# Side-chain changes in a minibinder against a Ralstonia immunity protein

The target was Immunity protein 26 of a polymorphic toxin system from Ralstonia: MSSHTYKEGDVFFVPLGGGECALGVVARANRKKGIVVGYLFKGFPENAPDYTTLDLAADCIVKILRFEDLALTKGNLPIVFHLKDWHAEEWPIPKFVREDPFTKRACFVSYADDDPSIELGEEPFAGNPMDYPKAGLAGAGFVEKLLAKLPT

The starting design was a 92-residue helical minibinder: ETFEQLRAEFNRWAIISRVVIYLVARGGPFRRRAAEARRRLDRLREEFEPIFAELERRVDALARAGDADDAREARRVLEELKRQTFALLESQ

This is the structural model for those sequences.
Amino acid sequence: MSSHTYKEGDVFFVPLGGGECALGVVARANRKKGIVVGYLFKGFPENAPDYTTLDLAADCIVKILRFEDLALTKGNLPIVFHLKDWHAEEWPIPKFVREDPFTKRACFVSYADDDPSIELGEEPFAGNPMDYPKAGLAGAGFVEKLLAKLPT
Amino acid sequence: ETFEQLRAEFNRWAIISRVVIYLVARGGPFRRRAAEARRRLDRLREEFEPIFAELERRVDALARAGDADDAREARRVLEELKRQTFALLESQ
Repeated sequence: MSSHTYKEGDVFFVPLGGGECALGVVARANRKKGIVVGYLFKGFPENAPDYTTLDLAADCIVKILRFEDLALTKGNLPIVFHLKDWHAEEWPIPKFVREDPFTKRACFVSYADDDPSIELGEEPFAGNPMDYPKAGLAGAGFVEKLLAKLPT
Repeated sequence: ETFEQLRAEFNRWAIISRVVIYLVARGGPFRRRAAEARRRLDRLREEFEPIFAELERRVDALARAGDADDAREARRVLEELKRQTFALLESQ
């Protein structure tokens, strides 16, 4: 089995099927622990023969996810480009939300800015859980499943 | 390599290039200043050129394999993709 490399600033392709695709950016990575925080962009037709009608500025759905790197290392999310002017501070890592599935109580979860494998702590939650990425570590195949469920 | 494989790659690259142009022009979740965006887009043009050159080499290889009708169509699609991609870059 081939092992594919990746680094911060890499752009990867997310095949969704059904005539849609998405792209992701590796915003933070711990290659040793195999943990990544990615920015995910959905809303693109996979087969777009009319290249002039795509308006990227208005309609991209952006999601942030902390996930296991297995899909990247197996080549299921192939690296297609690298952003050479990569500056991690332009890609902030927000607080995440951990919600208890039974009590529905929520807290903010912070991860270290330079190491997505390190959870720094929890804080009292304030706000709308829908405005924050879900805390935890998404497993293999979850990136594709998450994006396939989103409208657009 | 077949024409179908090349067409799929052209379509994939069409989407990738547009998203990459968006990411470079805008930056992450915050909007770049226009002058900084222009400078980064000018560098991005240089990065796209060898990618298109490689796609041209793959079309040339298809032509040498004796698939003349397929190679002619692949070249037409590639030239249109290049034209649209660089026009988008300039319009940002």

The site on the target combined a hydrophobic face (F13, L23, F41, F44, F81, W91), a loop carrying Y51, and the acidic residues D85 and E90. The binder met it mainly through helices 1 and 2 and the loop between them.

All structures and binding effects here were predicted by computer, and none was measured. Each variant was compared with the parent sequence, meaning the best design up to that point. Residues belong to the binder unless labelled as the target's.

## F to L at position 10, V to P at 20, R to M at 43

F10 grazed target Y51, V20 lay against target F81, and R43 formed a salt bridge with target D85. Predicted affinity fell far below the parent's, and no reliable bound arrangement emerged. Proline probably disrupted helix 1, while methionine could not supply the charge for the bridge.

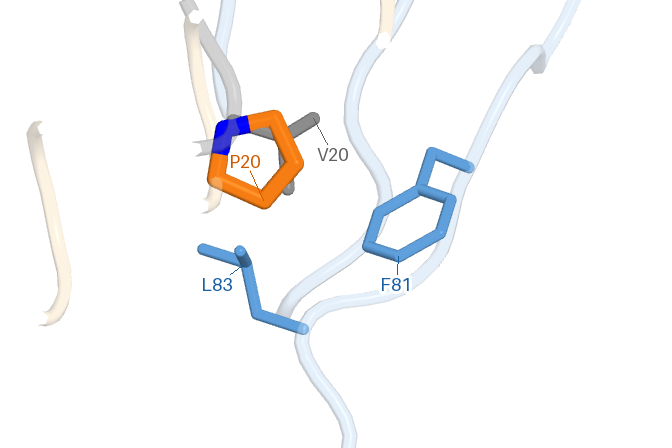
V to P at position 20 near target F81 and L83, with the old side chain gray, the new one orange and target residues blue. In every panel, a dashed line is a polar contact in that particular model; the description keeps to bonds found in a majority of the models.

## I to V at position 21, L to F at 55, V to I at 77

Only V77, in helix 3, reached the target, brushing its Y51. The predicted change in binding was an increase, and this became the parent sequence. I77 rested against target Y51, and both I77 and L81 made backbone hydrogen bonds to it, although A14 lost its contact there. A snugger fit at this loop may have helped, but the three changes were not separated.

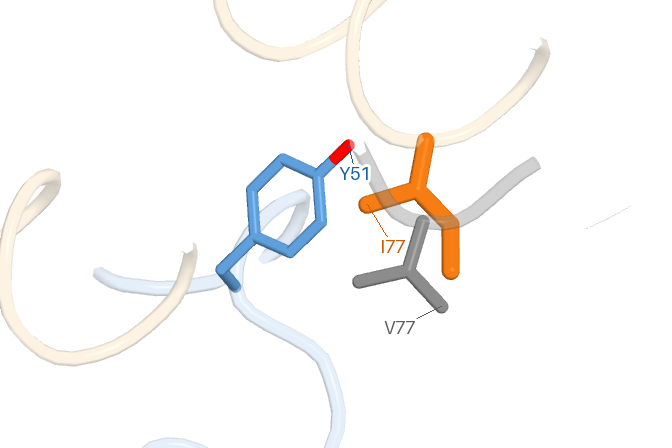
V to I at position 77, beside target Y51.

## G to S at position 28, F to R at 30, L to F at 81

G28 skimmed target W91, F30 sat on target P92, and L81 packed and hydrogen-bonded with target Y51. Modelled binding went down. S28 and R30 both made contact, but F81 of the binder scarcely reached target Y51, and both backbone hydrogen bonds disappeared. The bulkier ring may have unseated helix 3.

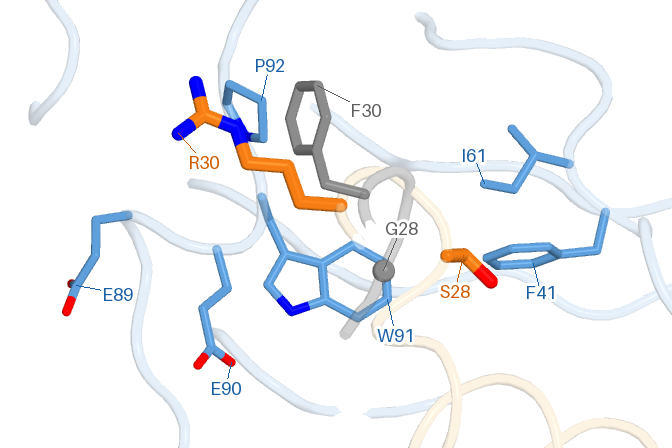
Positions 30 (F to R) and 28 (G to S), near target E90, W91 and P92.

## E to D at positions 54 and 56

Neither helix 2 glutamate had a lasting target contact. The variant looked like a worse binder in the prediction. The aspartates also stayed clear, yet I51 left target F81 and I77 left target Y51. Aspartate suits helices less well than glutamate, so the effect may have been indirect.

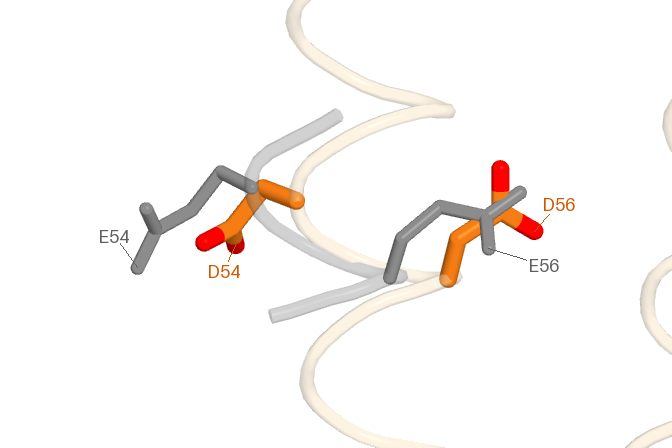
E to D at positions 54 and 56, with no target residue close enough to draw.

## R to Y at position 12, R to K at 40, E to K at 47

R12 leaned on target F13, R40 touched target D85 and bridged to target E90, and E47 lay along target F81 and K84. This was a much weaker predicted hit, without a dependable pose. K47 might have repelled target K84, though any of the changes could have contributed.

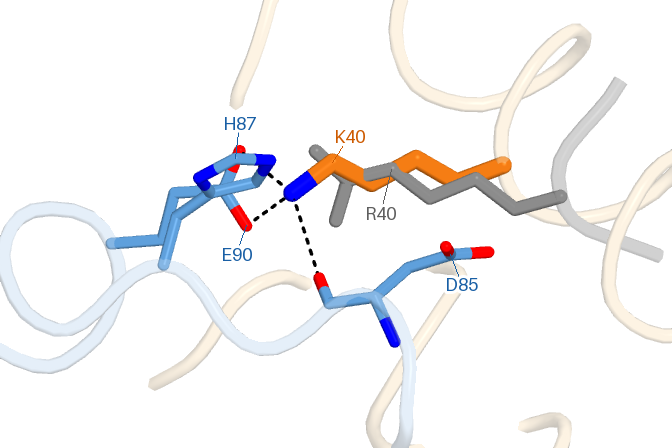
R to K at position 40, near target D85, H87 and E90.

## A to W at position 14, I to H at 15, G to M at 28

A14 lightly touched target Y51 and L54, I15 packed against target F44, E46 and L56, and G28 grazed target W91. Computed affinity stood below the parent's. W14 reached target Y51, H15 hydrogen-bonded to the backbone of target P45, and M28 met target Y39, I61 and W91. However, the binder shifted, and P29 and F30 lost contacts, suggesting that the added bulk displaced their loop.

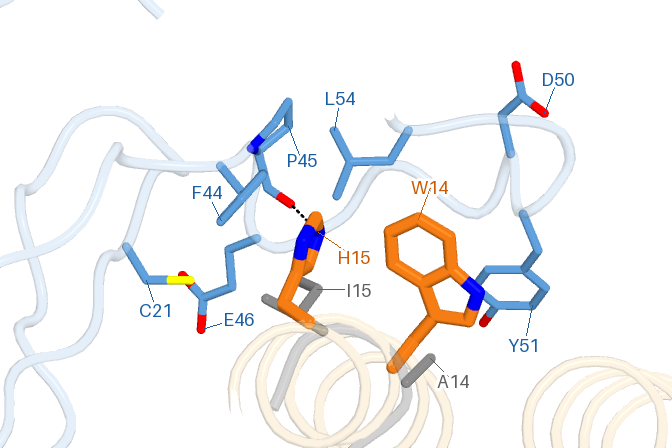
Positions 15 (I to H) and 14 (A to W), near target F44, P45 and Y51.

## R to Y at position 40, E to K at 80

R40 contacted target D85 and E90, and E80 rested on target T52. Binding was predicted to increase, and both changes were carried forward. Y40 stayed against target D85, while K80 had no persistent partner. R33 took over the salt bridge to target E90, and N11 and A14 gained packing, which may have offset the loss of R40.

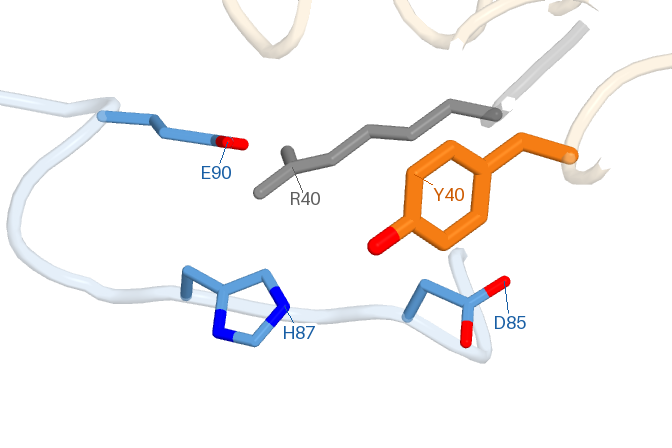
R to Y at position 40, near target D85, H87 and E90.

## R to G at position 31, V to I at 59

R31 lay against target E90, while V59 was off the interface. Predicted binding dropped sharply. Neither new residue held a contact. R32 replaced R33 as the partner of target E90, E36 came close to that like charge, and F30 left target Y39. Glycine may have loosened the loop, or I59 may have disturbed the fold.

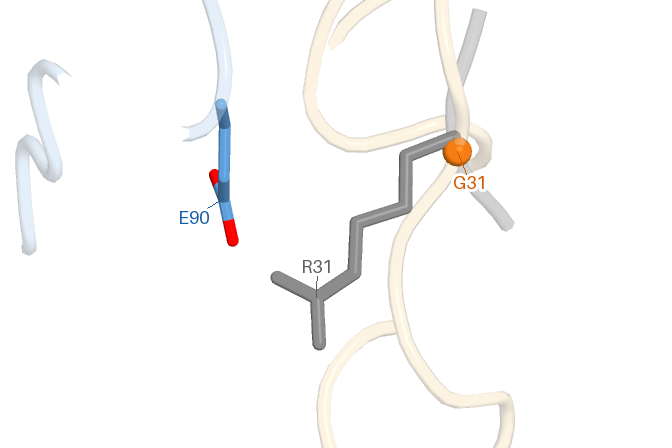
R to G at position 31, beside target E90.

## Y to R at position 40, V to I at 59, D to E at 67

Of these, only Y40 touched the target, at D85. The modelled variant looked like a far worse binder. R40 and R32 bridged to target E90 in place of R33, but I16 left target L23 and F30 left target Y39. Two large losses now shared I59, making it a suspect, although it had no target contact to explain them.

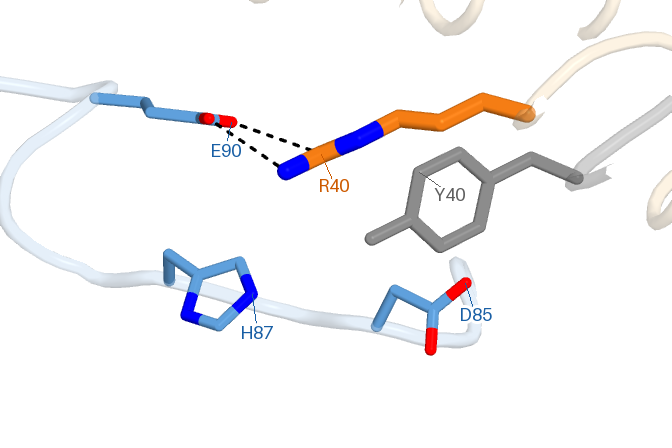
Y to R at position 40, near target D85, H87 and E90.

## N to G at position 11, I to F at 15, R to L at 31

N11 touched target N47 and hydrogen-bonded to target Y51, I15 sat on target F44, and R31 lay against target E90. The result was a much weaker predicted hit with no trustworthy placement. Glycine may have destabilized helix 1, and phenylalanine may have been too large for the space.

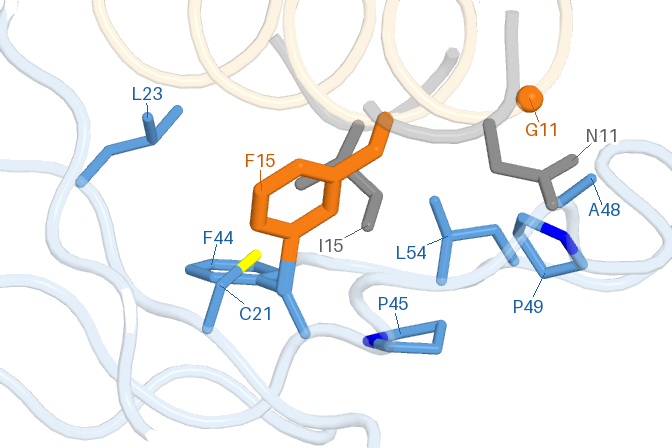
Positions 15 (I to F) and 11 (N to G), near target C21, L23 and F44.

## Q to E at position 5, R to E at 39, Y to R at 40

Q5 and R39 had no regular target partners, and Y40 rested on target D85. Predicted affinity rose above the parent's, and this became the new parent sequence. R40 kept that contact and replaced R33 in the bridge to target E90. I15 gained packing on target Y51, while L81 and Q84 lost theirs. Arginine suited this acidic patch chemically, but it had also appeared in a large loss, so the accompanying changes evidently mattered.

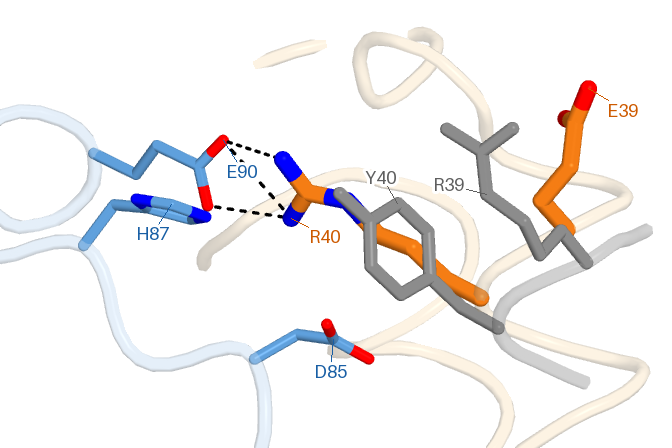
Positions 40 (Y to R) and 39 (R to E), near target D85, H87 and E90.

## V to L at position 19, Y to L at 22, L to A at 44

V19 contacted target L23 and F44, Y22 target L56, and L44 target F81. The computed effect was a decrease in binding. L19 additionally reached target F41 and L56, L22 moved to target L54, and A44 hardly met target F81. The pose shifted, and A14 and I15 left target Y51. Extra bulk in one place and less in another probably tilted the binder.

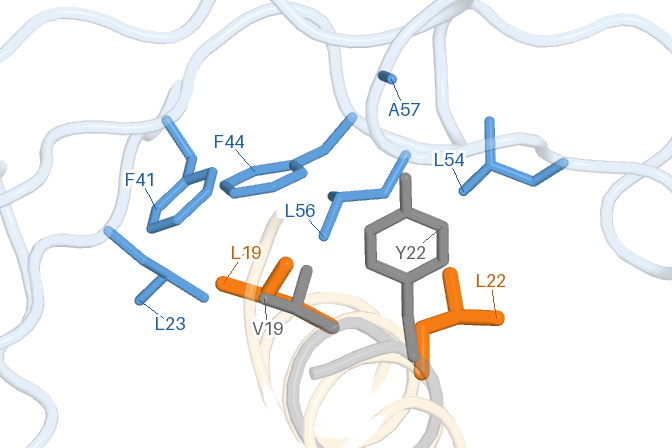
Positions 19 (V to L) and 22 (Y to L), near target L23, F44, L54 and L56.

## R to N at position 18, L to W at 23, R to W at 26

R18 lay along target Y51 and hydrogen-bonded to its backbone, L23 nestled against target F41 and W91, and R26 was free. Modelled binding went down steeply, leaving the pose uncertain. Asparagine was probably too short to replace R18, and W23 may have crowded the target's rings.

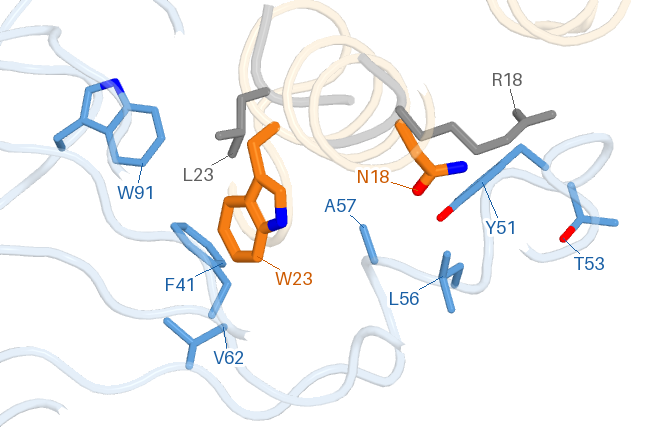
Positions 23 (L to W) and 18 (R to N), near target F41, Y51 and W91.

## R to Q at position 12, I to T at 51

R12 lay on target F13, and I51 on target F81. The variant looked much worse in the prediction. Q12 kept its contact, but T51 did not, and I15, Y22 and P29 each lost one. The smaller, polar threonine plausibly covered target F81 less well.

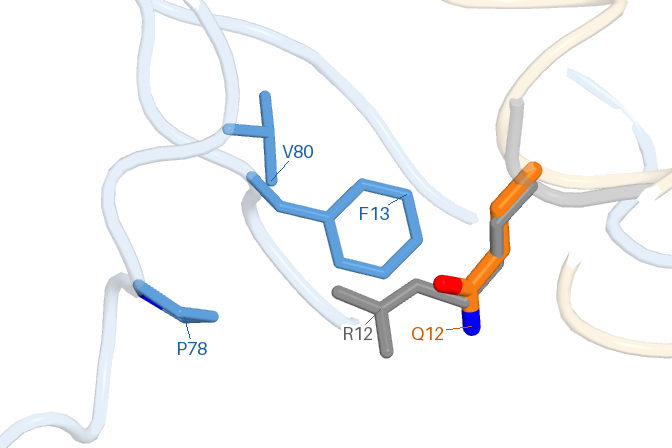
R to Q at position 12, near target F13, P78 and V80.

## R to S at position 18, E to Q at 47

R18 held target Y51, and E47 touched target F81 and K84. This was a far weaker predicted hit, and it could not be placed with confidence. Serine likely could not reach the target backbone, and glutamine removed a negative charge beside target K84.

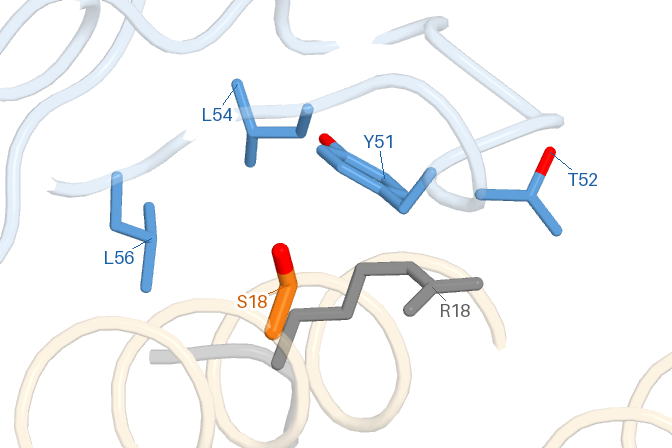
R to S at position 18, laid onto the parent's pose near target Y51, T52, L54 and L56.

## R to S at position 18, R to L at 26, G to R at 28

R18 again started on target Y51, R26 had no stable partner, and G28 skimmed target E90 and W91. Expected affinity stood far below the parent's, with no convincing complex. The recurrence of S18 pointed toward the missing arginine, although R28 could also have crowded the loop.

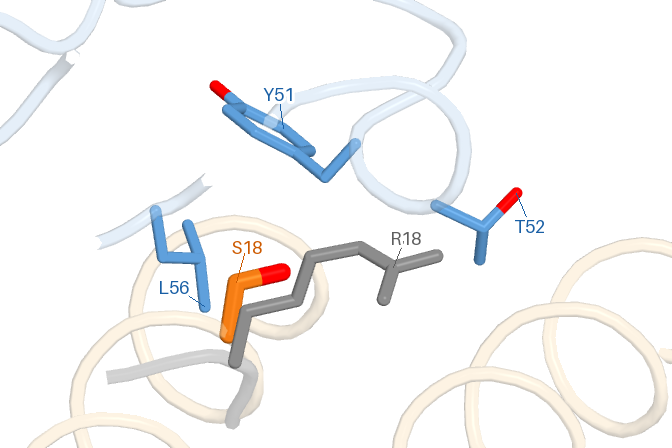
R to S at position 18, near target Y51, T52 and L56.

## R to M at position 18, L to I at 23

R18 bonded to the backbone of target Y51, and L23 packed against target F41 and W91. The predicted change was a large decrease. I23 kept both partners and added target L83, though P29, F30 and E47 lost contacts. M18 packed against target Y51, L54 and L56 without the hydrogen bond, suggesting that hydrophobic contact alone was not enough there.

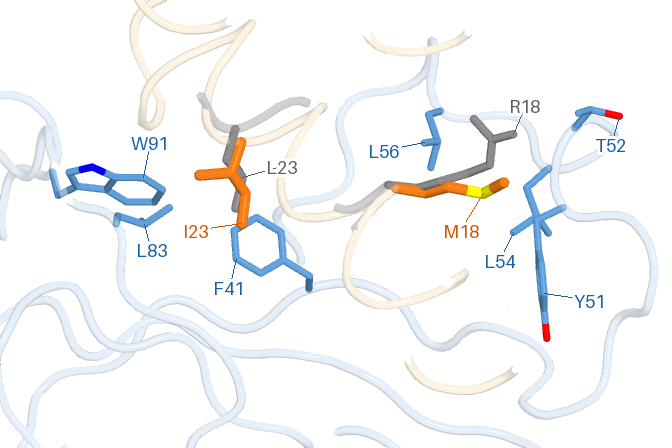
Positions 18 (R to M) and 23 (L to I), near target F41, Y51, L56 and W91.

## The best design and what the target wants

The best design was the variant that introduced E5 and E39 and restored R40: ETFEELRAEFNRWAIISRVVVYLVARGGPFRRRAAEARERLDRLREEFEPIFAEFERRVDALARAGDADDAREARRILEKLKRQTFALLESQ

It also carried V21, F55, I77 and K80. Its modelled interface was confident, and it was predicted to bind far better than the start.

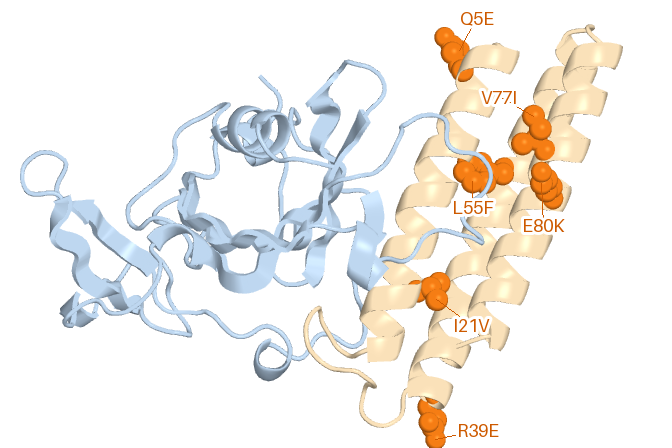
The final complex, with the target pale blue, the binder pale orange and side chains differing from the start as orange spheres.

The predictions favored a long hydrogen-bond donor at position 18 for the backbone of target Y51. Every variant lacking R18 fared far worse, although each carried other changes too.

They also favored keeping the existing hydrophobic fit: I15, I16, V19 and L23 over target L23, F41, F44 and W91, and V20, L44, F48 and I51 around target F81. P29 and F30 covered target Y39, W91 and P92. At the acidic edge, R31, R40 and R43 paired with target E90 and D85, though tyrosine also served at position 40.

The predictions argued against proline or glycine in helix 1, bulkier residues at positions 14, 15, 19 and 28, and smaller ones beside target F81. Changes away from the interface also needed care, since D54 with D56, and both variants containing I59, lowered predicted binding.